Minibinder substitutions against a Sphingobacteriaceae lysozyme

A tryptophan at the start of a loop, just after an arginine, was the most distinctive residue of this site on a lysozyme from Sphingobacteriaceae. The structures and every effect on binding described here came from a prediction model, so they are presumably sensible guesses, but none was measured.

The target sequence, possibly one domain of the protein, was: MKIDIAGKTFLFNEEGLRLKAYKDSAGVWTIGIGCTYYPDGRKVKEGDTISKEQAYNLFDNVVRNYEAAVNNGVRLPLTQNQFNALVSFCYNVGVAGFSNSTLLQRINSRANEEQIRQQFNRWITAGGQVSKTLVERRKREANLFFKP

The starting binder, 89 residues long, was: MSDEERLRALKEFLRGGHDFKSIAKMFLKLAKEARSREGLEELFEAMRRYTKSRAIDVEEYEEFLREAKKVFSEEDFELLLKILRSKKD

The predicted pose of the binder on its target:
Amino acid sequence: MKIDIAGKTFLFNEEGLRLKAYKDSAGVWTIGIGCTYYPDGRKVKEGDTISKEQAYNLFDNVVRNYEAAVNNGVRLPLTQNQFNALVSFCYNVGVAGFSNSTLLQRINSRANEEQIRQQFNRWITAGGQVSKTLVERRKREANLFFKP
Amino acid sequence: MSDEERLRALKEFLRGGHDFKSIAKMFLKLAKEARSREGLEELFEAMRRYTKSRAIDVEEYEEFLREAKKVFSEEDFELLLKILRSKKD
């Protein structure tokens, strides 16, 4: 599966689309949605700008690894909403974190809604403490996962 | 292994696409062997930068802290907590 327009829009809202290069929390030059390298291998640098169309193209390249992780990890059929939610989660926590998660294990074992929501809600620590931003993001991702 | 070599090894491992449980184990292994206060603090700072930039499972993070408490003196553990929770930018 691949994320659709709704999934891209969800990720844009969660990550923040930036058309001008900025430094992320680790001090790395970043553009679009979490992009630190262009498709040609050049690093993003201070002063770079992109169009909205370029941002979508960069995003398609960046998201492939996370789509692959969800496609390879989940052994059950997914709705498009479920796929989009898991790609957003995987993007945020990383491929290794997602692939080894109890969340993925619970999905593959057909756990109930409460059990799956509990597993989303574990991924809330950043900067040595519970992040209110991550708590709310996990809730939105779980709500998307269970959206009809 | 020198403190400089330990820091380099940790930084390479942090970039290696490993999950947090593996990173925590490598960090504790390397930090236990640090030879100087400064070397230890550099490892702590590298870990801070990593944990600042990632969403981490709360139970895995708490297990990391429990294991760190066993590895470090009370003084060094409190320093670790202070560094990990720092809003340094």

In each round a script made substitutions in the template, meaning the best binder so far, which was initially the starting design.

Round 1 made Ile56Val in a binder loop, where the isoleucine's backbone hydrogen-bonded to the backbones of target Ile124 and Thr125. The variant's predicted interaction was far weaker than the template's. Valine kept only the bond to Thr125. The shorter side chain may have let the loop settle differently in this pose, though the contacts hardly explained so large a loss.

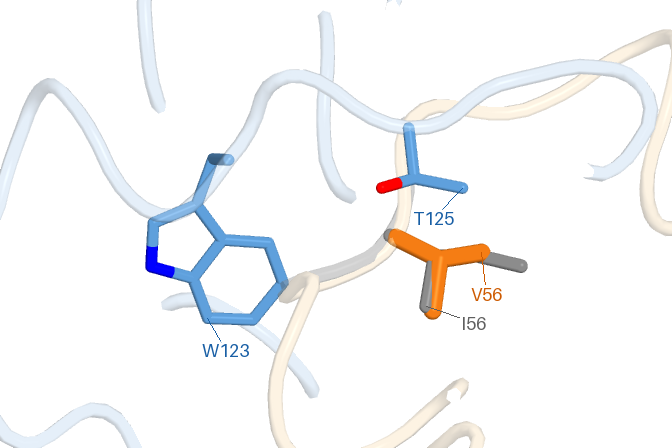
Ile56Val beside target Trp123 and Thr125, with the old side chain in gray, the new one in orange and target residues in blue. The close-ups each come from a single predicted structure, whose polar contacts are dashed; the text follows the consensus of the predictions, so the two can differ.

Round 2 made Asp57Tyr in the same loop. The aspartate lay against target Arg122 and Trp123 and formed a salt bridge with the arginine. With tyrosine, the complex was predicted to be much less stable. The model could not place the variant reliably, suggesting that the phenol ring gave up the charge pairing without supplying enough in return.

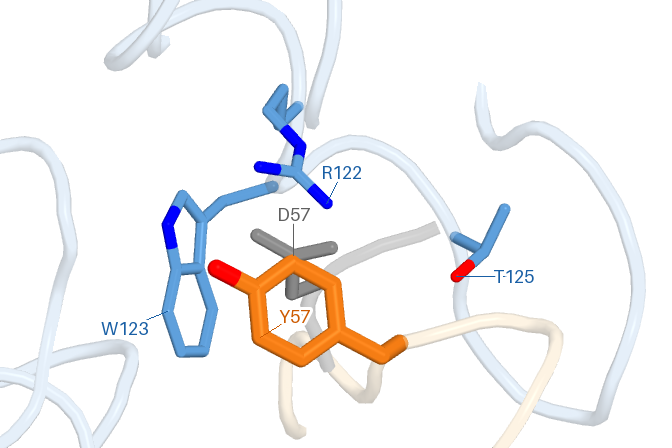
Asp57Tyr with target Arg122, Trp123 and Thr125.

Round 3 combined Asp19Asn/Arg85His. Asp19, in a loop, touched target Ala96 and hydrogen-bonded to Asn100, while Arg85, in the fifth helix, rested on target Gly128. Predicted binding worsened. Asn19 still touched Ala96 but lost the hydrogen bond, and His85 stayed on Gly128 and added a bond to its backbone. A neutral amide may have been a poorer partner for Asn100, but the two effects could not be separated.

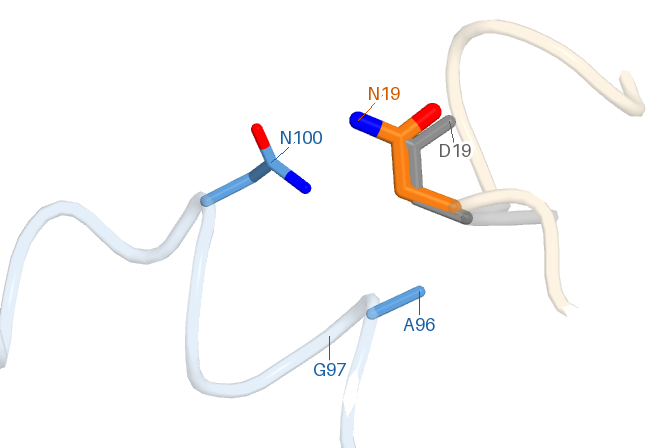
Asp19Asn with target Ala96, Gly97 and Asn100.

Round 4 tried Thr51Lys/Leu84Val. Thr51, in the third helix, shared a backbone hydrogen bond with target Gly127, and Leu84, in the fifth, only grazed Gly127 and Gly128. The modelled interaction lost a great deal of strength, and no dependable binding arrangement emerged. A long lysine may have crowded the close approach of the two backbones, or the smaller valine may have loosened the binder's own packing.

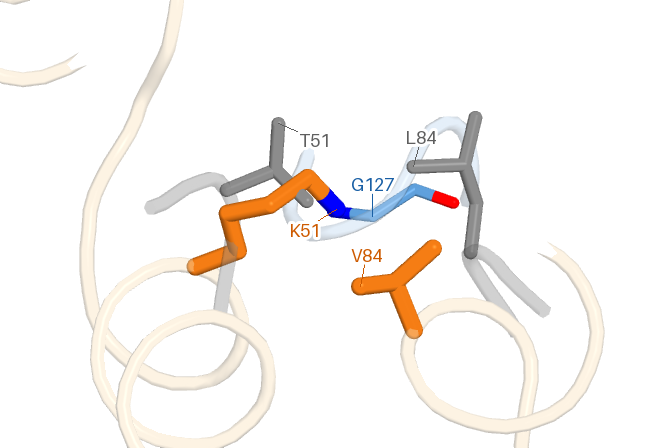
Thr51Lys/Leu84Val near target Gly127.

Round 5 paired Asp57Ser/Tyr61Ala, replacing the partner of target Arg122 and a fourth-helix tyrosine that lay on target Thr125 and Gly128. The resulting complex was expected to be far less stable, and its geometry was uncertain. Removing both a charge pair and a broad ring probably left too little to hold the target loop, though neither change could be blamed alone.

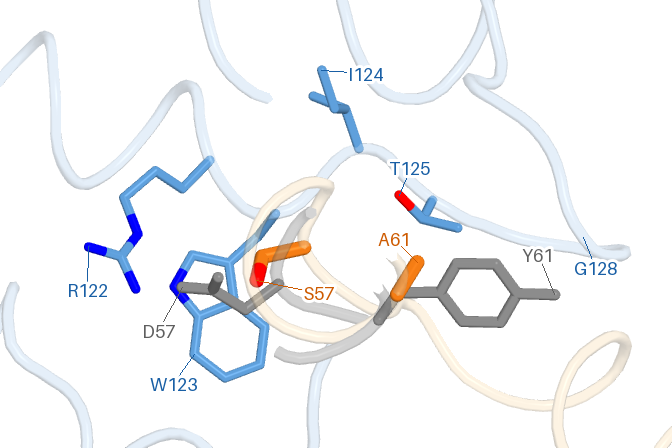
Asp57Ser/Tyr61Ala superposed on the template's pose, with target Arg122, Trp123, Ile124, Thr125 and Gly128.

Round 6 changed only that tyrosine, the ring over target Thr125 and Gly128, with Tyr61Arg. Computed binding worsened sharply. Arginine kept both contacts and hydrogen-bonded to the Gly128 backbone. Binder Ile56 and Val58 also gained contacts around target Thr125, while binder Arg85 left Gly128. The added contacts did not account for the result, but a flat ring may cover a glycine-rich loop better than a flexible, charged chain does.

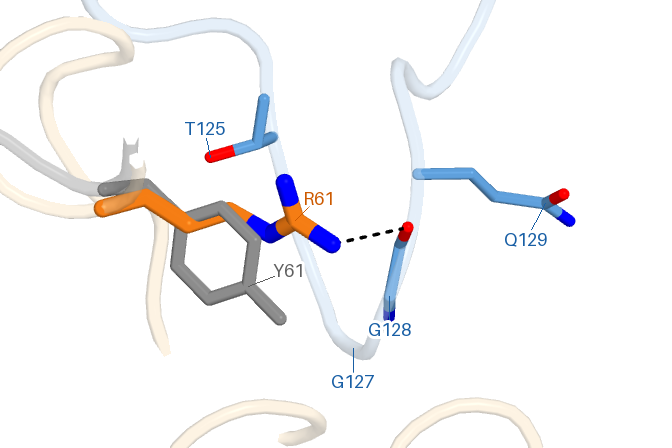
Tyr61Arg with target Thr125, Gly127, Gly128 and Gln129.

Round 7 made Asp57Trp, again replacing the aspartate that touched target Trp123 and paired with Arg122. The predicted interaction gained strength, and this variant became the template. Trp57 lay against target Trp123, the salt bridge was gone, and the binder shifted. Its first helix now engaged the target, with Glu4 forming a salt bridge to target Lys43, Arg8 meeting Tyr37 and Lys11 meeting Thr36. Binder Asp19 lost target Ala96 and Asn100, and binder Ala55 lost Leu134. The indole, larger than tyrosine's ring, may have supported a new seating of the binder, so the gain probably reached beyond one contact.

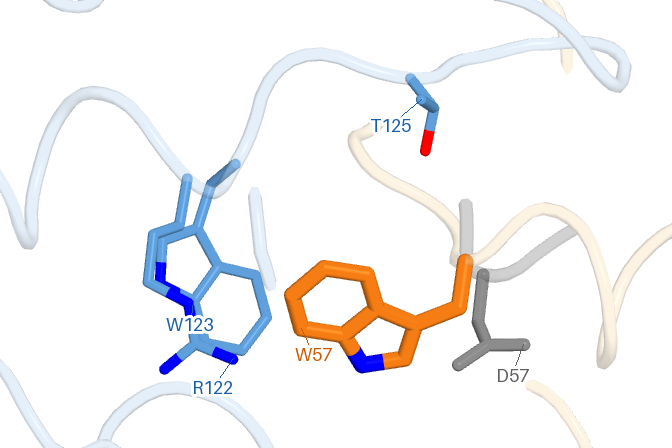
Asp57Trp with target Arg122, Trp123 and Thr125, the earlier binder superposed on the variant's pose.

Round 8 repeated Ile56Val on the Trp57 template, where the backbone of Ile56 made two hydrogen bonds to target Thr125. The complex was predicted to be about as stable as before, and the template was retained. Valine kept both bonds. Unlike in round 1, there was no bond to target Ile124 to lose, which may explain why the same substitution mattered less in this pose.

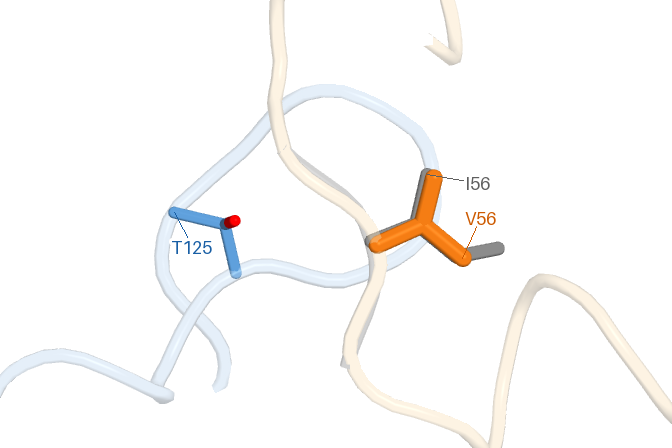
Ile56Val beside target Thr125.

Round 9 tested Trp57Ile, replacing the indole that lay on target Trp123. Predicted binding fell steeply, and the model found no convincing placement. Being hydrophobic was apparently insufficient here, since a short, branched side chain lacks the reach and flat face of tryptophan.

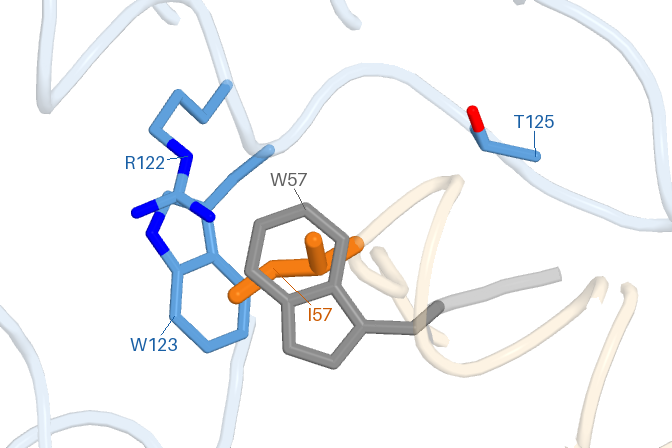
Trp57Ile with target Arg122, Trp123 and Thr125.

Round 10 made Thr51His, at the residue whose backbone bonded to target Gly127. The variant's computed interaction was much weaker than the template's, with no well-defined pose. This single substitution showed that the side chain mattered even though the contact ran through the backbone. As with lysine, extra bulk may have kept the two chains apart.

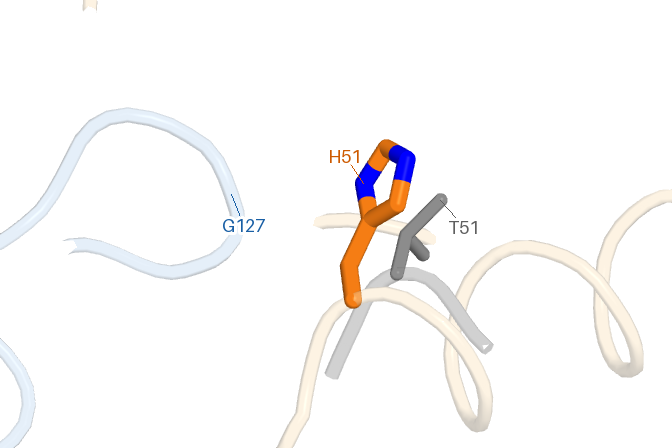
Thr51His near target Gly127.

Round 11 combined Lys52Asn/Arg54His. Lys52, in the third helix, only brushed target Ala126. Arg54, in the following loop, lay against target Tyr91 and Asn92 and hydrogen-bonded to both the side chain and the backbone of Tyr91. The modelled complex was far less stable and could not be positioned with confidence. Histidine probably could not reproduce arginine's long reach and multiple hydrogen bonds, although Lys52Asn may have contributed.

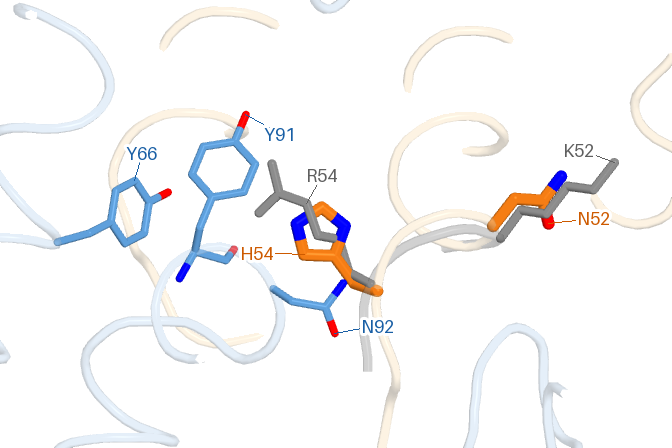
Lys52Asn/Arg54His superposed on the template's pose, with target Tyr66, Tyr91 and Asn92.

Round 12 tried Thr51Leu/Tyr61Lys. Thr51 made its backbone bond to target Gly127, and Tyr61 now covered Gly127 and Gly128. Binding was predicted to suffer badly, and no reliable pose was found. Either substitution could have been responsible, since both a larger residue at 51 and a flexible cation at 61 had already fared poorly alone.

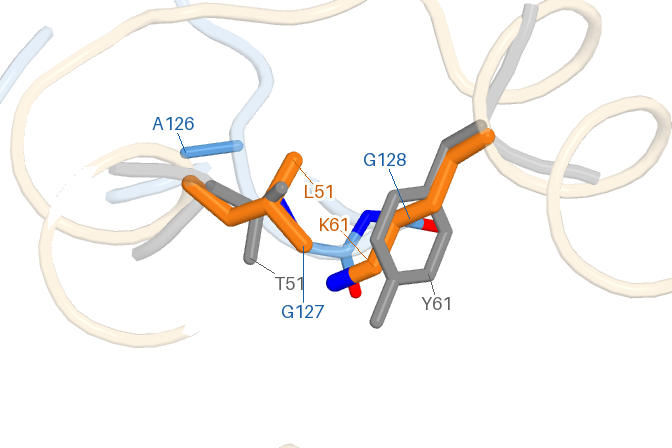
Thr51Leu/Tyr61Lys superposed on the template's pose, with target Ala126, Gly127 and Gly128.

Round 13 introduced Arg15His/Met26Leu. Arg15, in the first helix, touched target Val62 and bonded through its backbone to Tyr66. Met26, in the second helix, had no consistent contact with the target. The predicted interaction grew stronger, and both substitutions were carried into the template. His15 kept the arginine's contacts and added a hydrogen bond to target Tyr91, while Leu26 stayed out of the interface. Binder Lys11 gained a bond to the backbone of target Gly34, and binder Glu45 came against target Asp24. The compact imidazole plausibly suited the space by the two tyrosines, but leucine may also have helped within the binder, and neither was tested alone.

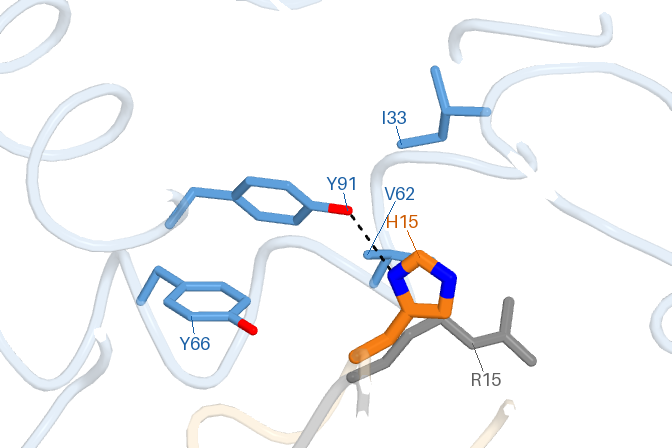
Arg15His with target Ile33, Val62, Tyr66 and Tyr91.

Round 14 repeated Trp57Ile on this template, where the tryptophan touched both target Arg122 and Trp123. The complex was expected to be much less stable. A pose was obtained, but Ile57 made no lasting contact in it. Binder Leu7 also lost target Val28, and binder Gly17 lost its backbone bond to target Val95. These distant losses suggested that the indole helped to seat the whole binder.

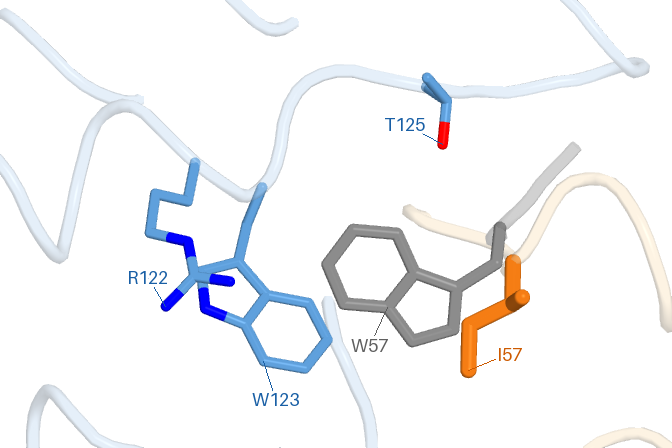
Trp57Ile with target Arg122, Trp123 and Thr125.

Round 15 made Lys11Glu/Glu41Thr. Lys11 hydrogen-bonded to the backbone of target Gly34 and lay on Thr36, whereas Glu41, in the third helix, scarcely reached target Ala26. Computed binding worsened greatly, leaving the binder's placement uncertain. Glutamate cannot donate a hydrogen bond to a backbone carbonyl as lysine can, which made the charge reversal the likelier cause, though it was not isolated.

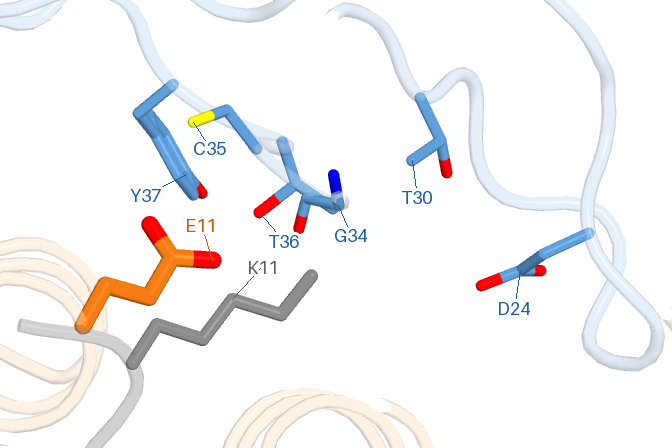
Lys11Glu with target Asp24, Thr30, Gly34, Cys35, Thr36 and Tyr37.

Round 16 paired Gly16Ile/Thr51Lys. Gly16, at the end of the first helix, bonded through its backbone to target Asn65, and Thr51 did so to target Gly127. The predicted interaction was far weaker than the template's, and no trustworthy pose resulted. Isoleucine may have strained a helix end suited to glycine, but enlarging residue 51 could have been enough by itself.

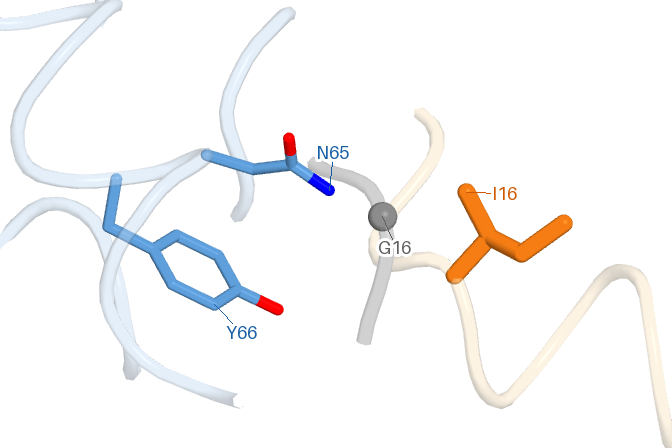
Gly16Ile with target Asn65 and Tyr66.

The best design overall was the round 13 template, Arg15His/Met26Leu/Asp57Trp relative to the start. It was predicted to bind better than the starting design, and its interface was modelled with confidence.

Its sequence was: MSDEERLRALKEFLHGGHDFKSIAKLFLKLAKEARSREGLEELFEAMRRYTKSRAIWVEEYEEFLREAKKVFSEEDFELLLKILRSKKD

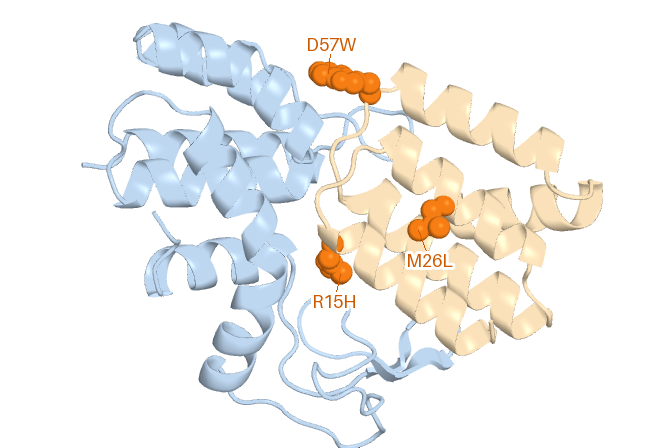
The whole final complex, with the target in pale blue, the binder in pale orange and the side chains that differ from the start as orange spheres.

The predictions favored a binder that gripped the target loop from Trp123 to Gly128 while its first helix engaged target Gly34, Thr36, Val62 and Tyr66. The clearest preference was for tryptophan at binder position 57, against target Trp123 and Arg122. It outperformed the salt-bridging aspartate, whereas tyrosine and isoleucine did poorly. Along that target loop, the predictions favored a small threonine at binder position 51 and a tyrosine ring at 61. Position 56 bonded through its backbone and accepted valine only in the shifted pose.

Less certainly, because the evidence came from paired substitutions, the predictions favored hydrogen-bonding side chains facing target Tyr91, namely the binder's Arg54 and His15, the latter accompanied by Leu26. They also favored retaining binder Lys11 near the target's Gly34 backbone and a glycine at 16. The changes to avoid were added bulk at 51, loss of the indole at 57 or the ring at 61, and probably shortening Arg54 or reversing the charge at 11.